Scientist: The target is small nuclear ribonucleoprotein G: MAWLPVAEKAPLFPLSRLPRFMDKKLSLKLNGGRHVQGILRGFDPFMNLVIDECVEMATSGQQNNIGMVVIRGNSIIMLEALERV

The starting minibinder is: SEEEIEEGLKKFFKVLGKRLKKIKEKVEDKEEFIKGLKEAFKNLGQEVLEIPYRLKNGKKQKIKFIGPVILEDEPEEIREKMKKMYEDILKELQ

Computed backbone of the complex, before any changes:
């Protein structure tokens, strides 16, 4: 559920709910233990995402600022809004 | 429908292209940035791609692709379409 930031695995996530998250800060848990936060700037029907102003959260707790991230939908384990939508 | 999927892909790549152009305008060395993108786009099947760049203010950032952009077991038609869309972005940036 896009507006319910509980664990829901993509691509089972309804694509119709993504527009509500446009330009909102998201937290994404990805395959390989990767965790990123950033602003949703775009998506496609396969849930590929363009995330801007991205911060990568290391398992050590260290936060690494990176620029833009392009995420293939198949890599998304969970997504959650960090802002009210 | 196939038309809705095509339309959504065009919107995605338009957004991606705009964001890459915006970054290009802020980097210290535009030619180095474009070369980095070209090299990365030769490896779209890798699980993670990183394109490091330096902003004019000296800050180091990167573009990261997470998940293979092109899967080897996808139909050839889809793989070629994705390659072409990324090639078109490079043309627009140059």
């Amino acid at each position: 559920m896009a507006w319910l930031p509980v664990a829901e695995k993509a691509p089972l996530f309804p694509l119709s709910r993504l527009p509500r998250f446009m330009d909102k800060k998201l937290s994404l848990k990805l395959n390989g233990g990767r965790h990123v936060q950033g602003i949703l700037r775009g998506f496609d029907p396969f849930m590929n995402l363009v995330i801007d102003e991205c911060v990568e959260m290391a398992t050590s707790g260290q936060q690494n600022n990176i620029g833009m991230v392009v995420i293939r939908g198949n890599s998304i384990i969970m997504l959650e809004a960090l802002e009210r939508v | 429908s196939e038309e809705e999927i095509e339309e959504g892909l065009k919107k995605f790549f338009k957004v991606l292209g705009k964001r890459l152009k915006k970054i290009k305008e802020k980097v210290e060395d535009k030619e180095e940035f474009i070369k980095g993108l070209k090299e990365a786009f030769k490896n779209l099947g890798q699980e993670v791609l990183e394109i490091p760049y330096r902003l004019k203010n000296g800050k180091k950032q990167k573009i990261k692709f997470i998940g293979p952009v092109i899967l080897e077991d996808e139909p050839e038609e889809i793989r070629e379409k994705m390659k072409k869309m990324y090639e078109d972005i490079l043309k627009e940036l140059q």

Where do they meet?

Colleague: The binder's first helix lies across target Phe46, Val50 and Met68, while its second strand pairs with the target strand leading to Arg72. Every structure and binding effect here comes from prediction, not measurement.

Scientist: Take a binder mutant with phenylalanine in place of Arg19 and Leu20, valine in place of Ile23 and arginine in place of Lys62. What is expected?

Colleague: Binding is likely much impaired relative to the start. Position 19 loses its salt bridge to target Asp52, positions 20 and 23 leave target Met68, and 62 loses a backbone hydrogen bond. Any of these could contribute.

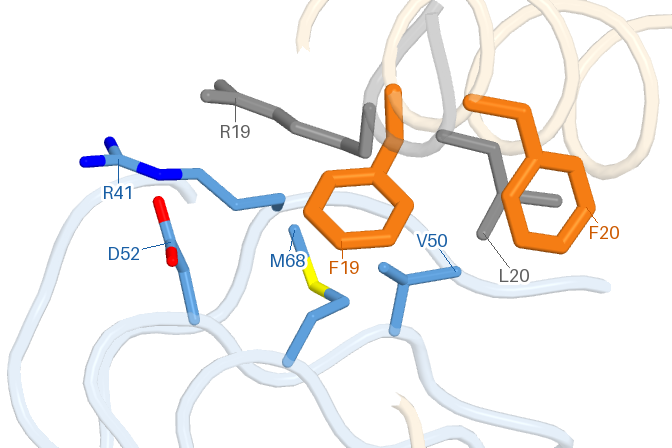
Phenylalanine in place of Arg19 and Leu20 near target Arg41, Asp52 and Met68, with old side chains gray, new ones orange and target residues blue. Dashes in these pictures mark polar contacts in a single prediction; only those that persist from model to model count as bonds in the text.

Scientist: What's the effect of valine in place of Ile63 and glutamate in place of Leu71?

Colleague: Positive, by prediction, so this becomes the running best. Val63 still touches target Met68. Glu71 keeps leucine's packing against target Arg72, adding a salt bridge to it and a hydrogen bond to target Asn74, the likelier source of the gain.

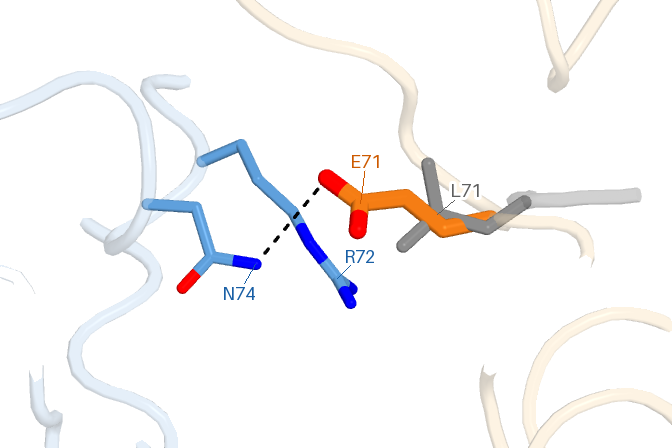
Glutamate in place of Leu71, with target Arg72 and Asn74.

Scientist: Is affinity gained or lost with serine in place of Val15, methionine in place of Leu20, alanine in place of Glu74 and valine in place of Ile78?

Colleague: Likely lost. Ser15 trades packing on target Arg41 and Val50 for a hydrogen bond, while Met20 stays on target Met68. Ala74 gives up a salt bridge to target Arg72, and Val78 leaves target Phe46. Reduced nonpolar contact may explain it.

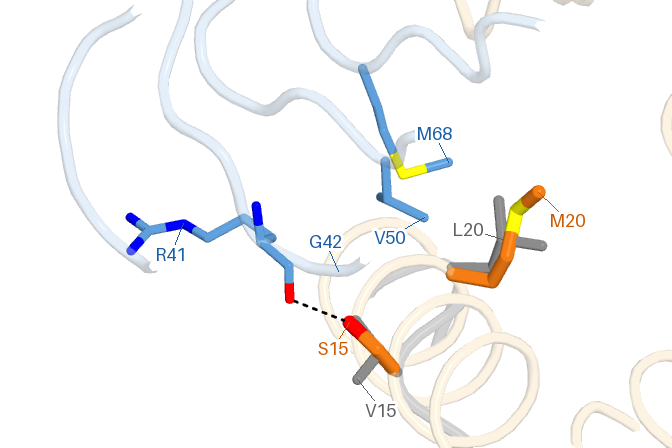
Serine in place of Val15 and methionine in place of Leu20, with target Arg41, Val50 and Met68.

Scientist: Glutamate in place of Arg19, lysine in place of Glu74: tighter, looser or the same?

Colleague: Predicted about the same. Salt bridges to target Asp52 and Arg72 go, but Glu19 still rests against target Arg41 and Lys74 finds target Phe46. Neither bridge seems essential.

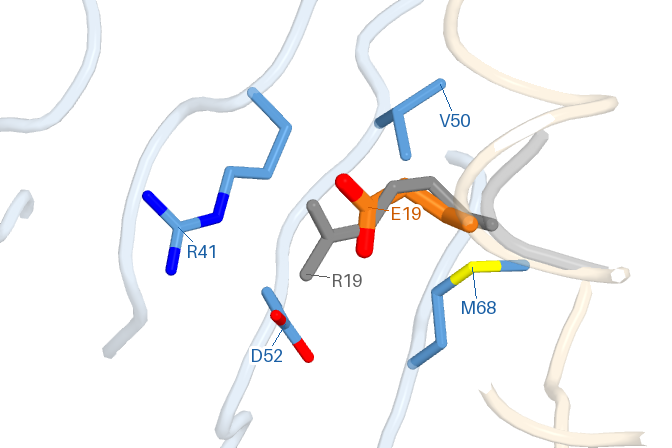
Glutamate in place of Arg19, with target Arg41 and Asp52.

Scientist: Is binding enhanced by threonine in place of Arg19 and tyrosine in place of Lys64?

Colleague: No, predicted binding is greatly diminished. Thr19 loses target Arg41 and Asp52. Tyr64 keeps the strand pairing but exchanges a salt bridge to target Glu56 for contact with target Val69. Either change could be responsible.

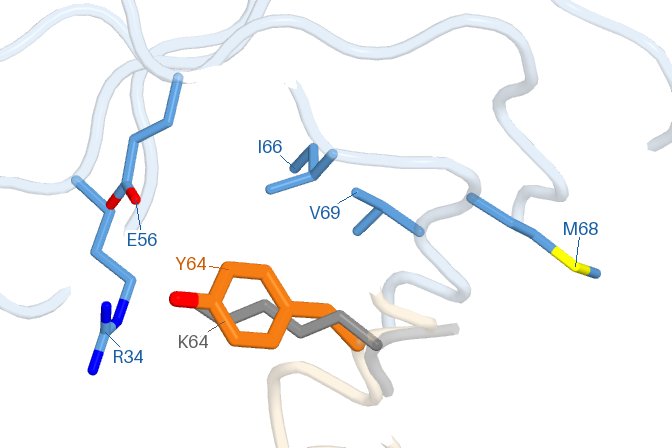
Tyrosine in place of Lys64, with target Glu56, Ile66 and Val69.

Scientist: How does glutamate in place of Arg19 fare with isoleucine in place of Lys64?

Colleague: Likely comparable to the running best. Ile64 keeps its backbone bonds and its contact with target Ile66, so the Glu56 bridge looks dispensable. Glu19 again touches target Arg41, as phenylalanine and threonine do not, which may be why it is tolerated.

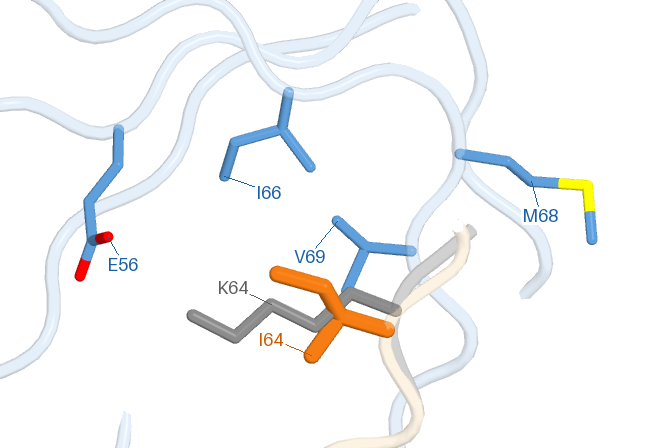
Isoleucine in place of Lys64, with target Glu56 and Ile66.

Scientist: What's the effect of glutamate in place of Val48 and leucine in place of Lys64?

Colleague: Predicted positive, and both changes carry forward. Valine only grazes target Arg34, whereas Glu48 forms a salt bridge with it. Leu64 drops the Glu56 bridge and lies against the nonpolar target Ile66 and Val69. Both matches plausibly help.

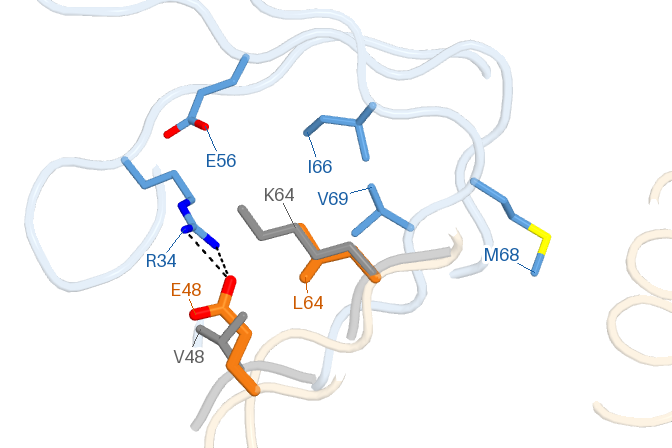
Leucine in place of Lys64 and glutamate in place of Val48, with target Arg34, Ile66 and Val69.

Scientist: Assess valine in place of Leu49, arginine in place of Gln61, serine in place of Asp73 and phenylalanine in place of Glu74.

Colleague: Likely to gain affinity, making this the running best. Arg61 shifts from target Gly67 to Asn65 and Ile66. Phe74 replaces a salt bridge with packing on target Phe46 and Arg72, both good partners for a ring. Binder positions 49 and 73 make no lasting contact. No single change can claim the credit.

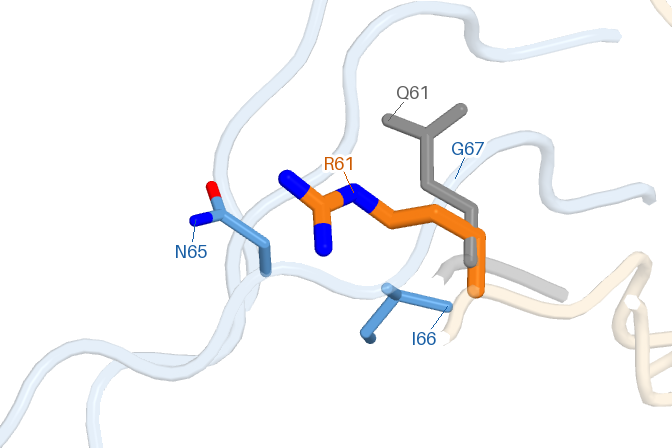
Arginine in place of Gln61, with target Asn65, Ile66 and Gly67.

Scientist: Your verdict on phenylalanine in place of Val63 and serine in place of Leu64?

Colleague: Looser, as modelled. Little Ser64 loses target Ile66. Phe63 reaches target Val70, but binder Leu16 and Ile23 come off target Met68, perhaps crowded by the ring.

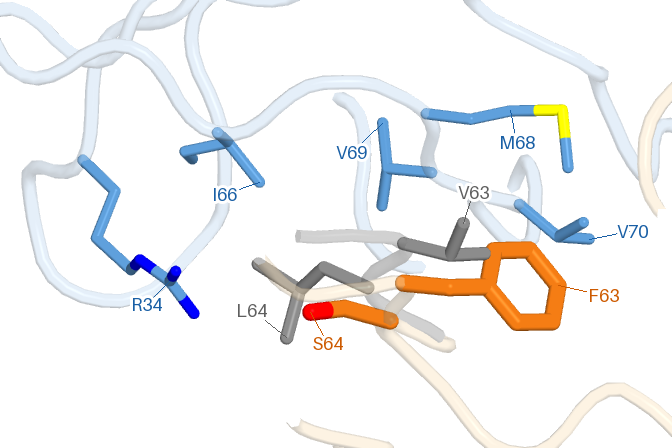
Serine in place of Leu64 and phenylalanine in place of Val63, with target Ile66, Met68 and Val70.

Scientist: Do arginine in place of Lys62 and valine in place of Ile66 enhance binding?

Colleague: No, predicted binding is essentially unaltered. Binder Val66 loses target Arg34, Val69 and Ile71 but keeps Leu30. Both positions retain their backbone hydrogen bonds, which may matter more than these side chains.

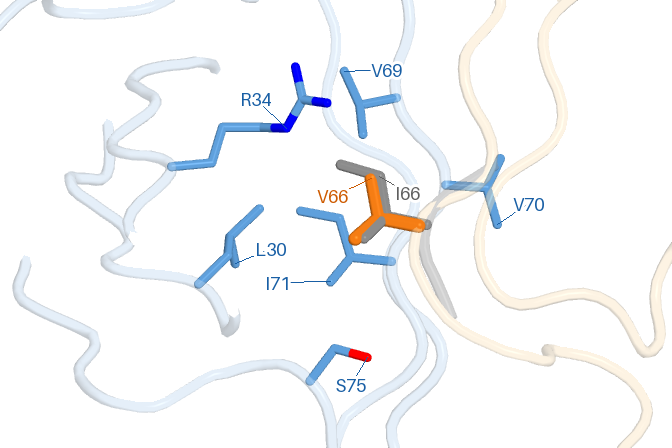
Valine in place of binder Ile66, with target Leu30, Arg34, Val69 and Ile71.

Scientist: What do you expect from glutamine in place of Phe65 and alanine in place of Glu71?

Colleague: Likely severe impairment. The mutant has no reliably predicted docking, so its contacts are unknown. The changes remove a ring that covers target Val70 and a carboxylate that engages target Arg72 and Asn74.

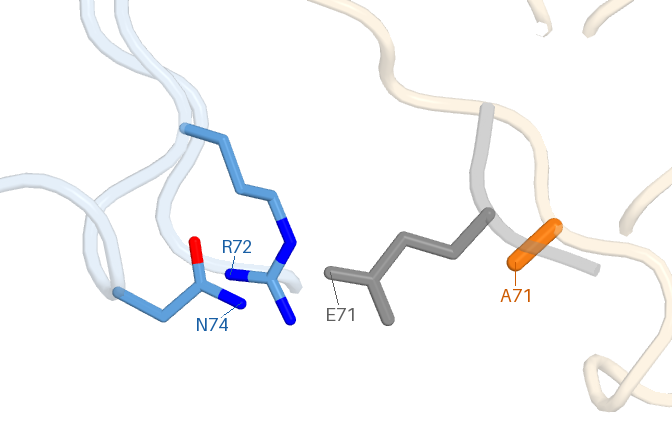
Alanine in place of Glu71, overlaid on the earlier design's pose, with target Arg72 and Asn74.

Scientist: What's the effect of phenylalanine in place of Val15 and Val63, methionine in place of Leu16 and arginine in place of Met82?

Colleague: Strongly negative, by prediction. The rings add contacts with target Val50 and Val70, but Met16 loses Val50 and Arg82 hardly reaches target Phe46. Binder Ile23 again leaves target Met68, so the extra bulk may disturb the helix's fit.

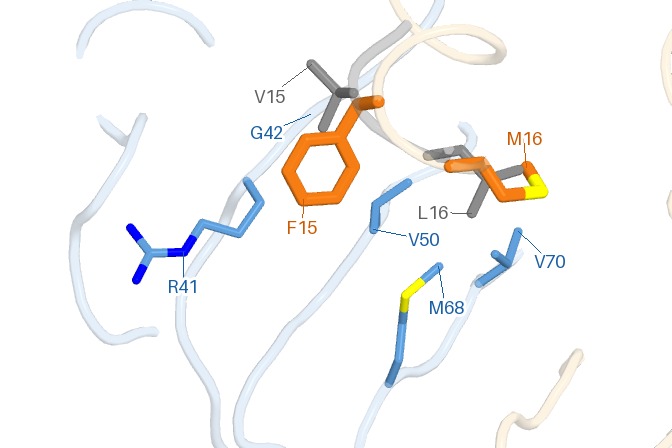
Phenylalanine in place of Val15 and methionine in place of Leu16, with target Arg41, Val50 and Met68.

Scientist: Gain or loss for alanine in place of Gly8 and proline in place of Lys62?

Colleague: Likely a large loss of affinity. Ala8 settles against target Pro45, but Pro62 loses the backbone bonds to target Ile66 and Met68. Proline has no amide hydrogen to donate and probably disrupts the strand pairing.

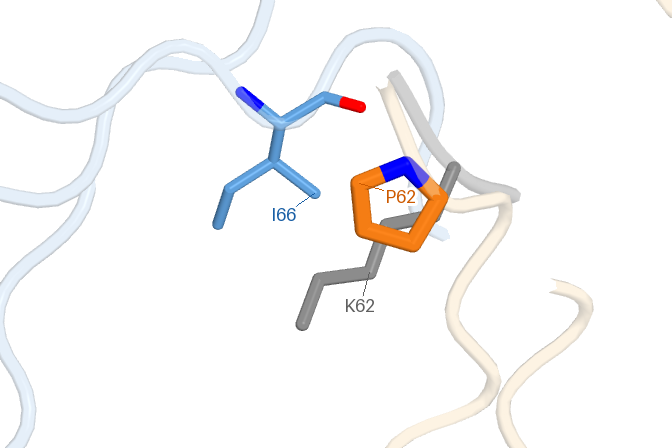
Proline in place of Lys62, with target Ile66.

Scientist: And the verdict on glutamine in place of Lys62 and glutamate in place of Val63?

Colleague: Predicted far looser, with no trustworthy model of the complex. Lys62 normally pairs with the target strand and Val63 sits on target Met68. Burying a charge there could be costly, though the changes cannot be separated.

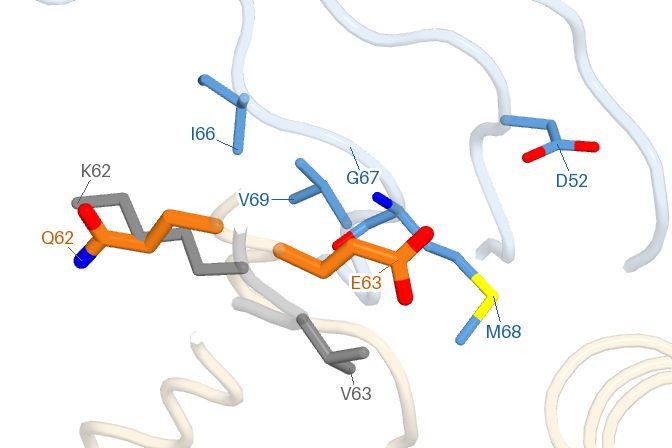
Glutamine in place of Lys62 and glutamate in place of Val63, overlaid on the earlier design's pose, with target Ile66 and Met68.

Scientist: Is binding enhanced by alanine in place of Leu9 and glutamate in place of Gly67?

Colleague: No, it is expected to diminish. Ala9 touches target Trp3 but gives up Asp44, Pro45 and Phe46. Glu67 presses closer to target Arg72 and Ser75, while binder Glu71 loses its bond to target Asn74. The new contacts apparently don't compensate.

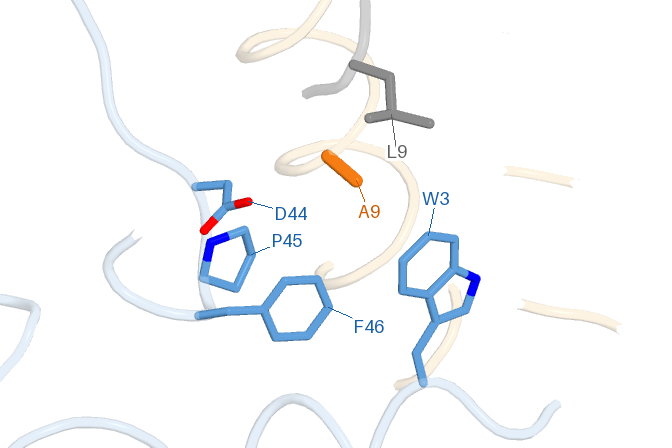
Alanine in place of Leu9, with target Trp3, Asp44, Pro45 and Phe46.

Scientist: What is expected with phenylalanine in place of Leu16 and Leu20, valine in place of Ile23 and leucine in place of Phe74?

Colleague: Likely far weaker binding than the running best. Phe16 moves from target Val50 to Val70, Phe20 stays on target Met68, Val23 only brushes it, and Leu74 loses target Arg72. The original aliphatic side chains may fit around Met68 better.

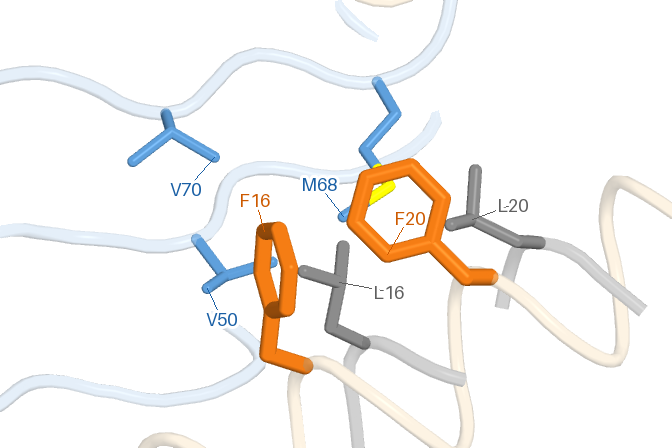
Phenylalanine in place of Leu16 and Leu20, with target Val50, Met68 and Val70.

Scientist: What's the effect of glutamate in place of Phe74 and arginine in place of Met82?

Colleague: Predicted neutral. Both positions leave target Phe46, but Glu74 forms a salt bridge with target Arg72, and Arg82, though near that same positive charge, forms one with target Asp44. Charge pairing may offset the lost packing.

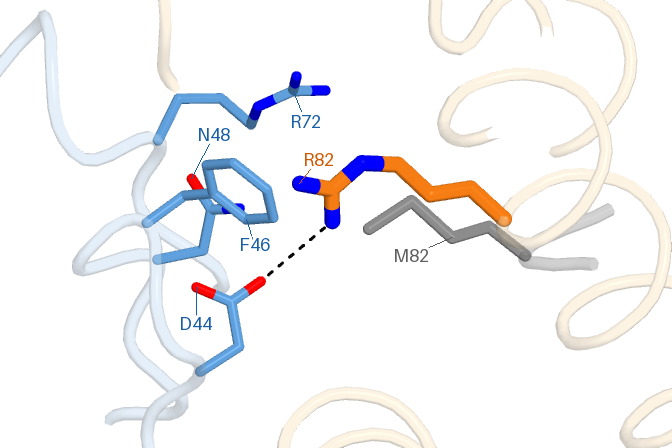
Arginine in place of Met82, with target Asp44, Phe46 and Arg72.

Scientist: Is affinity gained or lost with valine in place of Glu4 and aspartate in place of Phe74?

Colleague: Likely neither; it probably holds. Position 4 loses only a glancing contact with target Pro45. Asp74 trades packing on target Phe46 and Arg72 for a salt bridge to Arg72, so the ring seems optional.

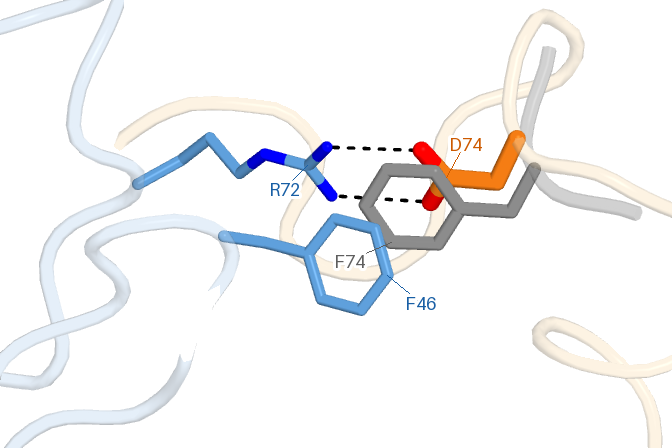
Aspartate in place of Phe74, with target Phe46 and Arg72.

Scientist: Which design is best overall?

Colleague: The one carrying Glu48, Val49, Arg61, Val63, Leu64, Glu71, Ser73 and Phe74. Its interface is confidently modelled, and it is predicted to bind far better than the start: SEEEIEEGLKKFFKVLGKRLKKIKEKVEDKEEFIKGLKEAFKNLGQEEVEIPYRLKNGKKRKVLFIGPVIEESFPEEIREKMKKMYEDILKELQ

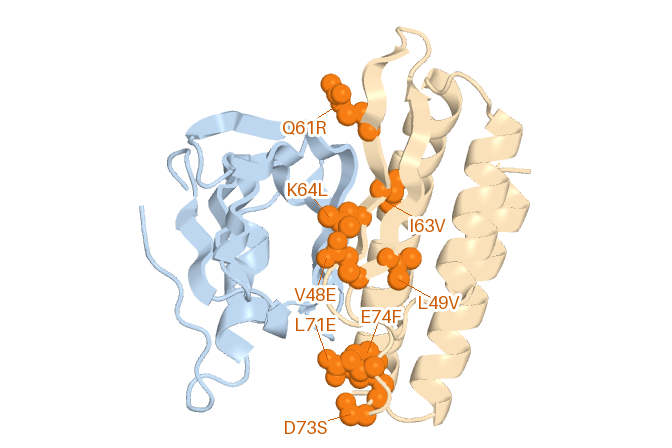
The final complex, with the target pale blue, the binder pale orange and side chains that differ from the start as orange spheres.

Scientist: So what does this target want from a binder?

Colleague: The predictions favor an intact binder strand, with backbone bonds from positions 62, 64 and 66, valine at 63, leucine at 64 and Phe65 over target Val70. They favor keeping binder Leu9, Phe12, Val15, Leu16, Leu20 and Ile23 on the surface spanning target Phe46, Val50 and Met68, and glutamates at 48 and 71 facing target Arg34 and Arg72. Binder position 19 accepts arginine or glutamate, and 74 a ring or a charge.

They argue against proline in the strand, charge or bulk at 63, extra rings around target Met68, and shrinking the nonpolar anchors. Since every mutant combines changes, these preferences remain inferences.